The target is a stress responsive protein from Alphaproteobacteria.

Target sequence: MIRHIVLARLRTDLPQAETEALQAAIRGMKTEIPGILQIAVGADNSPEGLARGYGHAFTVDFVDASARDAYLPHPHHAEVAKALVAATQGGVDGLLVLDFEA

Starting binder sequence: SNLSPEEKERISEENERIFDEVIELMKELFELLKNGTSEELLEKAAEFFATIESMPDSEEFKDIKLLLFQDHPHMRKLIKKKIEELKKAAQ

Computed backbone of the complex, before any changes:
């Protein structure tokens, strides 16, 4: 299993409805893209003060690396990625992305 | 930036149009990965990669181009794998 982690410095001026629409779009990738086991998405609620402005996160669990590799160029992913970047302070510079084998 | 508001809006609209074109090419590529011939797949792949390489260097499109560029080797891998499978099936 591959766990794909995305942390975002989401813009603080987003209306709640736009944040919820983005979260729904992220979750919706599970039904559109093969090989996704689970998606989790939410706002940071860590009490330690170590989030460094990364106030939003999601994870995608893939069955294997082949499924993750097919996800990256998938058109549904590209549409979600564009919406995420538009919602993120500094665009791509406000994203941290980490994959690991779990 | 050094661009007027009108120029920023025009570039933004052009970038949206180019993004939509890329999305359509990706959808077509994924359909051809399922049901296409090697010739159809290679022709569409060439169109896709040429479109990516021709994207403007505007600040607004920079982020999307960077994301799509990071995925570029993975699209090549998918296409290459499918072409090899199709060649093997034709033997």

All structures and effects on binding described here are computed predictions, not laboratory measurements.

## Mutant 1: K27A

Binder K27, in helix 1, rests against target P75. Swapping it for alanine leaves predicted binding about level, and the starting design remains the parent sequence. A27 only grazes P75, while binder F61 picks up a contact with target K82. The long lysine side chain appears dispensable.

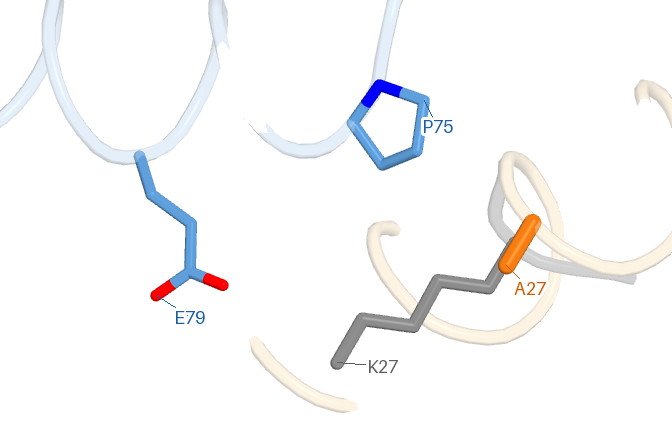
K27A beside target P75 and E79, with the old side chain in gray, the new one in orange and target residues in blue. Throughout, dashed lines are the polar contacts of just the one model drawn; the text follows the consensus of the predictions, so the two can differ.

## Mutant 2: M75W

Tryptophan replaces binder M75, a helix 3 residue that lies against target P73. The swap is predicted to destabilize the complex greatly and is dropped. W75 still meets the same proline, so the likely problem is fitting a rigid double ring into space that suits a flexible methionine.

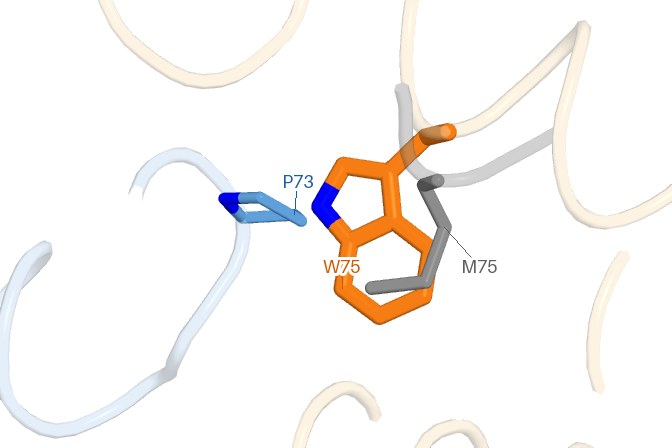
M75W with target P73.

## Mutant 3: E16R

Binder E16 in helix 1 forms a salt bridge with target K82, and arginine reverses its charge. Computed binding hardly moves, so the parent sequence stands. R16 makes only glancing contact with K82, which suggests that the salt bridge contributes little.

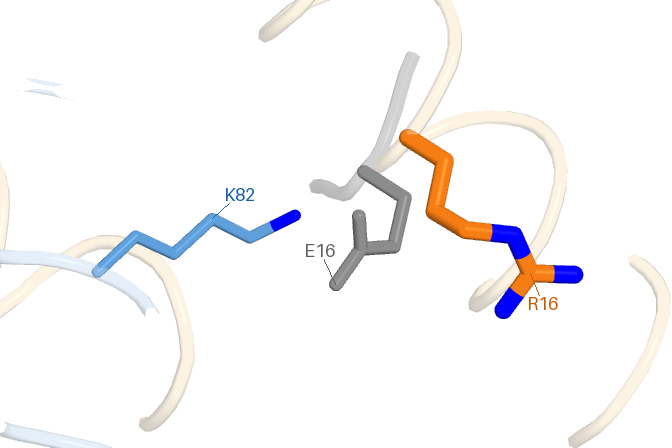
E16R with target K82.

## Mutant 4: L78P

Proline takes the place of binder L78, which contacts target A70 from helix 3. This mutant is far less likely to bind, by the model, and is discarded. It cannot be placed reliably on the target. Proline lacks the backbone NH needed for helical hydrogen bonding and probably disrupts helix 3.

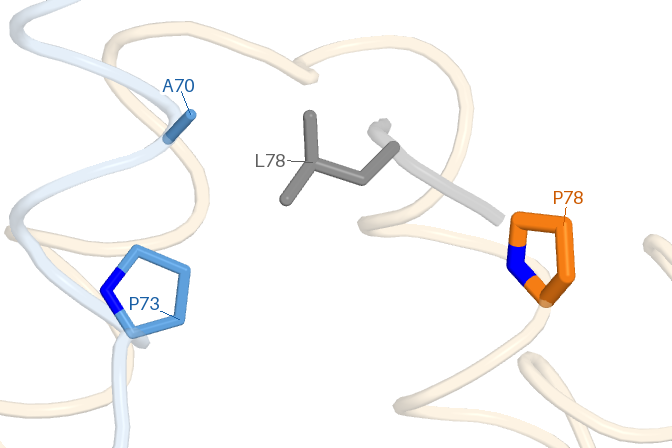
L78P laid onto the parent's pose, with target A70 and P73.

## Mutant 5: F61Y

Binder F61 in helix 3 has no consistent target contact, and the swap to tyrosine adds a hydroxyl to its ring. The result is a predicted gain, and F61Y enters the parent sequence. Y61 lies against target K82. An aromatic ring beside the lysine's long side chain may help, although the contacts show no specific role for the hydroxyl.

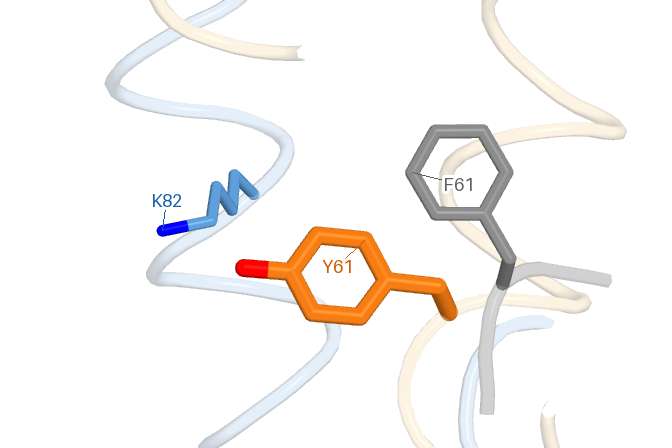
F61Y with target K82.

## Mutant 6: V22N

Asparagine replaces binder V22, a helix 1 residue without a regular partner on the target. Computed binding falls sharply, and valine is retained.

N22 also lacks such a partner, but the interface rearranges. Binder M26 loses target A78, and binder Y61 and I64 lose target K82. Meanwhile, binder F19 reaches target A78, and binder K27 and K62 form salt bridges with target E79 and D93, respectively. A polar side chain may disturb the binder's internal packing, at a cost the new contacts do not repay.

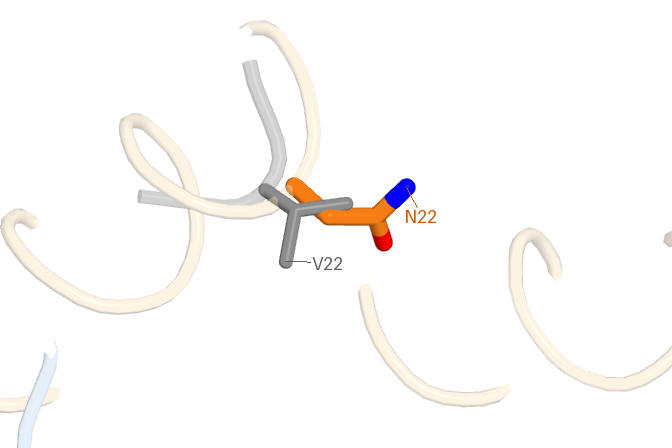
V22N, with no target residue near enough to be drawn.

## Mutant 7: D71A

Binder D71 in helix 3 sits against target P73. Trimming it to alanine is predicted to stabilize the complex, and the swap is carried forward alongside F61Y. A71 touches the same proline. A methyl group probably suits that nonpolar ring better than a carboxylate, which is costly to shield from water, and alanine also favors a helix.

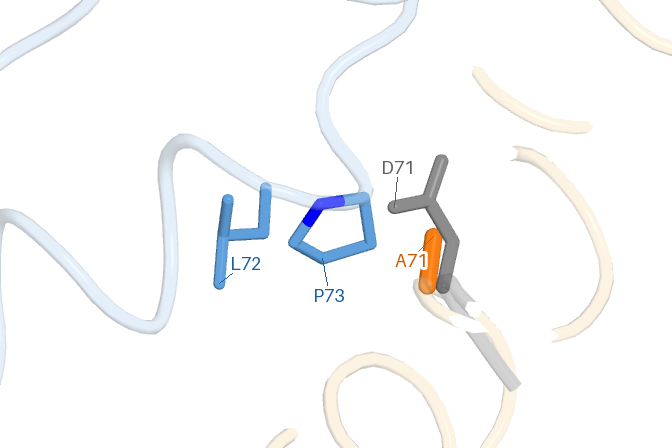
D71A with target L72 and P73.

## Mutant 8: A50K

Lysine is introduced at binder A50, a helix 2 position with no persistent target contact. The model finds binding about as likely as before, and the swap is not kept. K50 does not engage the target either, although binder F19 adds a contact with target E79. The charge is probably tolerated because it lies outside the interface.

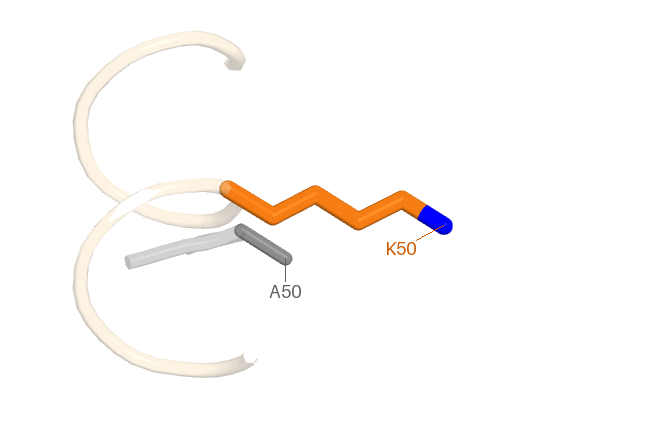
A50K, with no target residue within drawing range.

## Mutant 9: H74K

Binder H74, in helix 3, contacts target L72 and P73. Changing it to lysine brings a predicted loss, so histidine stays. K74 nevertheless keeps both contacts and adds a salt bridge to target D69, while binder F19 gains target E79. These contacts do not explain the loss, though a ring may fit this surface better than a flexible, charged chain.

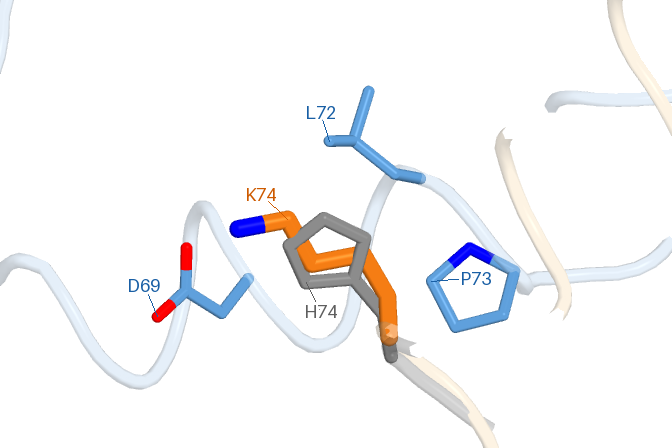
Binder H74K with target D69, L72 and P73.

## Mutant 10: L68P

This swap puts proline at binder L68, which only brushes target A78 from helix 3. The predicted loss is large, and the parent sequence is unchanged.

P68 has no lasting target contact. Binder Y61 and I64 come away from target K82, and binder I23 shifts from target P75 to K82. New salt bridges join binder D20 and K27 to target K82 and E79, respectively. Proline likely distorts helix 3 and alters how both binding helices sit on the target.

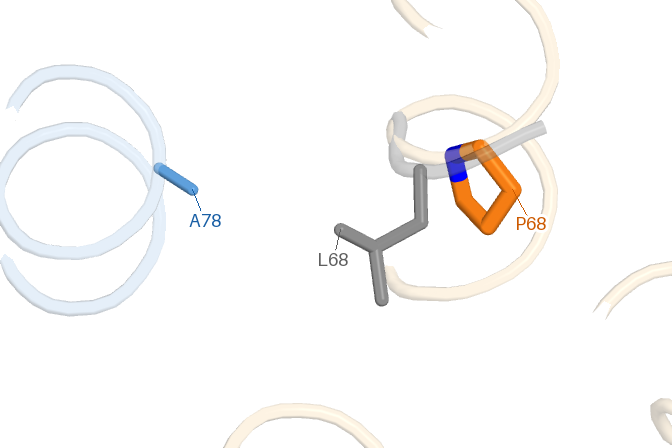
L68P with target A78.

## Mutant 11: M26R

From helix 1, binder M26 spans target P73, P75 and A78. With arginine in its place, computed binding goes down, and the swap is set aside. R26 keeps both prolines and hydrogen-bonds to the backbone of target P73, but loses A78. Binder D63 and I64 gain target G91 and A81, respectively. The hydrogen bond probably cannot offset placing a charge on this nonpolar patch.

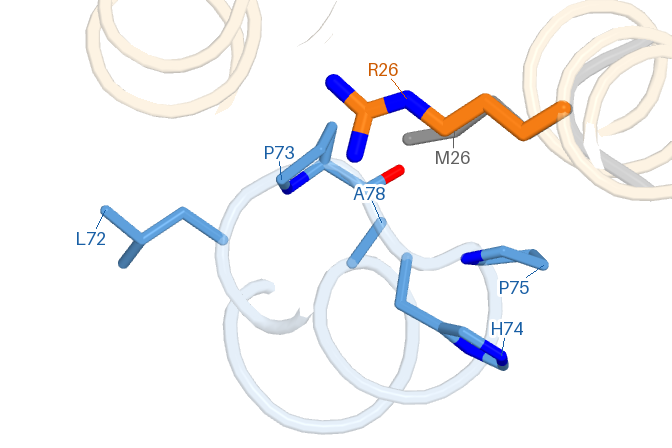
M26R with target L72, P73, H74, P75 and A78.

## Mutant 12: P73G

The binder's own P73, in helix 3, makes no sustained contact with the target. The glycine mutant is more likely to bind, by the model, and P73G joins F61Y and D71A in the parent sequence. G73 has no regular target partner either, but binder L78 now reaches target D69 and P73, and binder F19 reaches target E79. Removing proline may relieve strain and let helix 3 settle against the target.

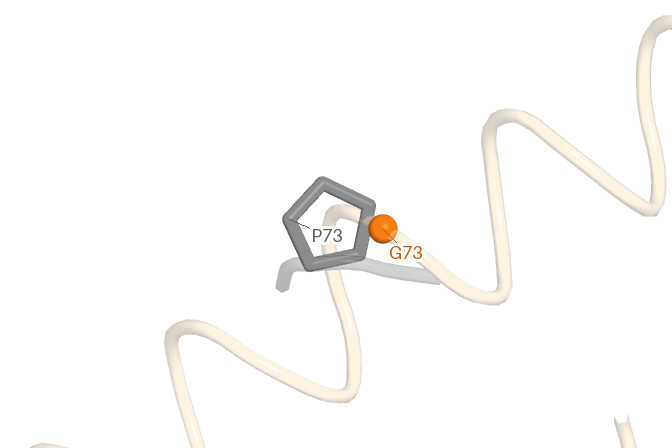
Binder P73G, with no target residue close enough to show.

## Mutant 13: H74W

Binder H74, still against target L72 and P73, is swapped for tryptophan. There is no clear predicted gain or loss, and histidine is retained. W74 holds both contacts and extends to target D69, while binder L78 loses target D69 and P73. The larger ring seems to gain contact at its neighbor's expense.

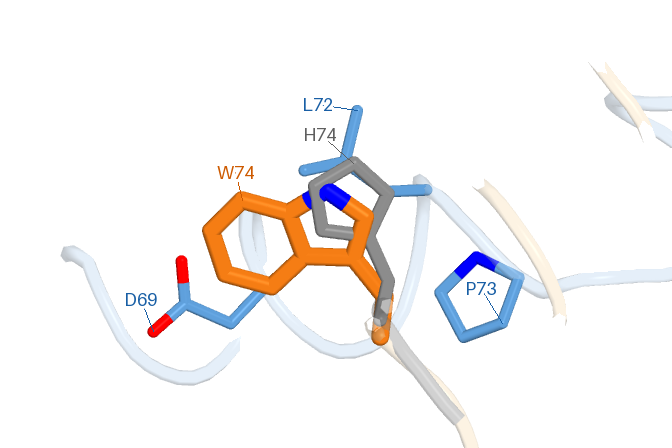
Binder H74W with target D69, L72 and P73.

## Mutant 14: Y61W

Tryptophan replaces binder Y61, which lies along target K82. The predicted stability of the complex is essentially unchanged, and tyrosine stays. W61 preserves the lysine contact, although binder D63 loses target V85. A larger aromatic ring apparently serves about equally well.

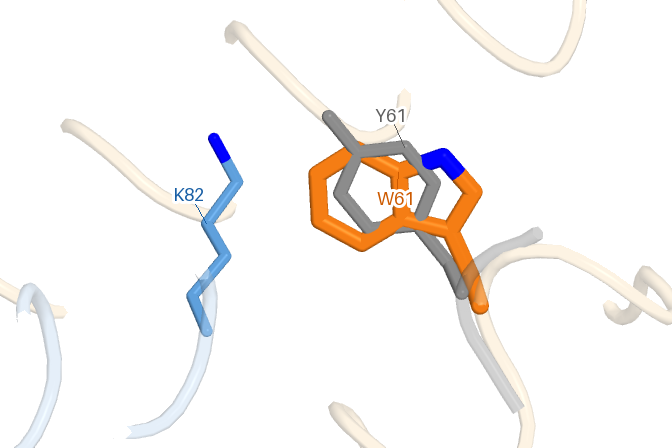
Y61W with target K82.

## Mutant 15: Y61F

Binder Y61, a partner of target K82, reverts to phenylalanine. Computed binding holds steady, leaving the parent sequence as it is. F61 now contacts K82 too, so the hydroxyl appears unnecessary here. The earlier advantage of tyrosine may depend on the surrounding sequence, which has since acquired D71A and P73G.

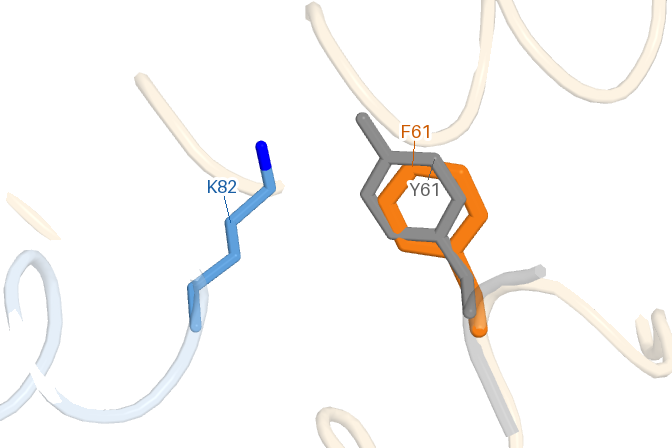
Y61F with target K82.

## Mutant 16: F19E

Binder F19 in helix 1 leans on target E79 and K82. Glutamate at this position is predicted to destabilize the complex severely and is not adopted. E19 touches K82 and forms a salt bridge with it, but binder E16 and Y61 lose their interactions with that lysine, and binder I23 loses target E79. A charge pair probably cannot replace the ring's broad nonpolar surface, and E79 may repel the new carboxylate.

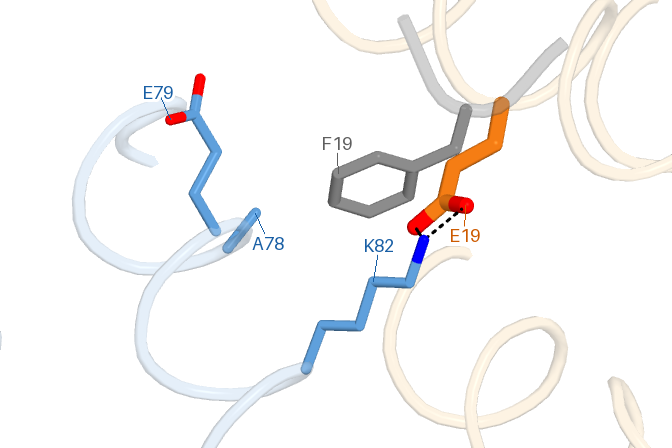
F19E with target A78, E79 and K82.

## Mutant 17: E16Q

Glutamine removes the charge of binder E16, the salt-bridge partner of target K82. The swap is neutral for predicted binding and is not carried forward. Q16 hydrogen-bonds to K82 instead, and binder L78 loses target P73. As with E16R, a negative charge seems optional here.

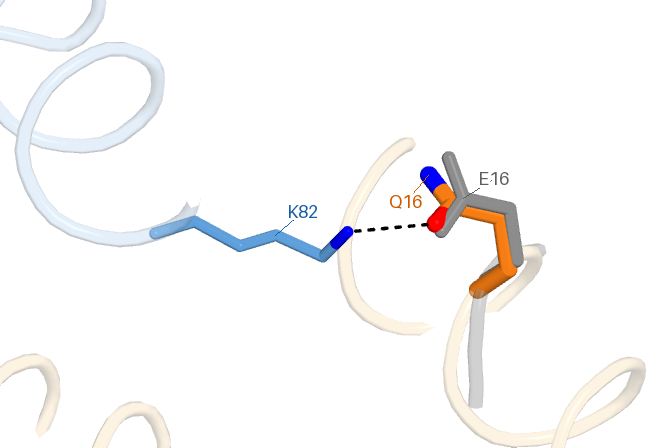
E16Q with target K82.

## Mutant 18: L67F

Binder L67 in helix 3 contacts target V92. The phenylalanine mutant is about as likely to bind as the parent sequence, by the model, so leucine remains. F67 gives up V92 for target H77, A78 and A81, apparently trading one packing arrangement for another of similar value.

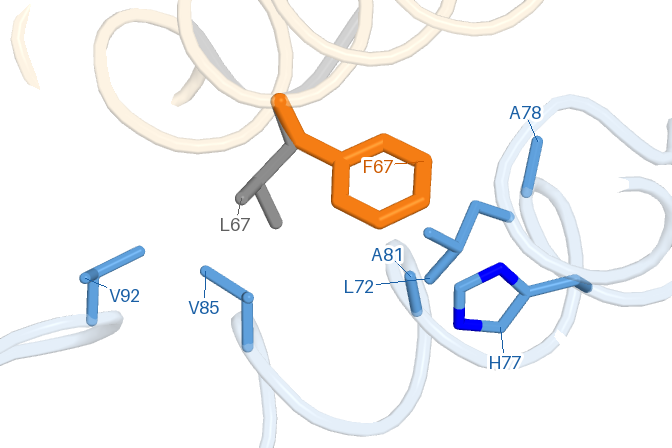
L67F with target L72, H77, A78, A81, V85 and V92.

## Final design and target preferences

The best design in the series is F61Y+D71A+P73G. By the model, it is far more likely to bind than the starting design, and its interface is predicted with confidence.

Final binder sequence: SNLSPEEKERISEENERIFDEVIELMKELFELLKNGTSEELLEKAAEFFATIESMPDSEEYKDIKLLLFQAHGHMRKLIKKKIEELKKAAQ

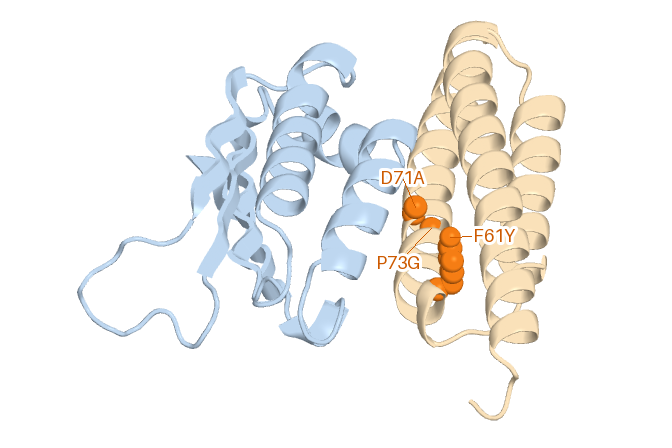
The final complex, with the target in pale blue, the binder in pale orange and the side chains that differ from the start as orange spheres.

The predictions favor a largely nonpolar face built from binder helices 1 and 3. Around target P73 and P75, this means methionine at binder positions 26 and 75 and a small, uncharged residue at 71. A histidine or tryptophan ring suits binder position 74, with binder I23, F30 and L78 completing the patch. Around target E79 and K82, the predictions favor phenylalanine at binder position 19 and an aromatic ring at 61. Binder I64 also meets target K82, and binder D63 hydrogen-bonds to the backbone of target V92, although no swap tests either. Binder positions 16, 27, 50 and 67 tolerate the alternatives tried.

Positions without direct contact matter as well: the predictions prefer valine to asparagine at binder position 22, and glycine to proline at 73. They argue against proline in helix 3, the bulk of tryptophan at 75, and the charged replacements tried at 19, 26 and 74, even when these add a salt bridge or hydrogen bond.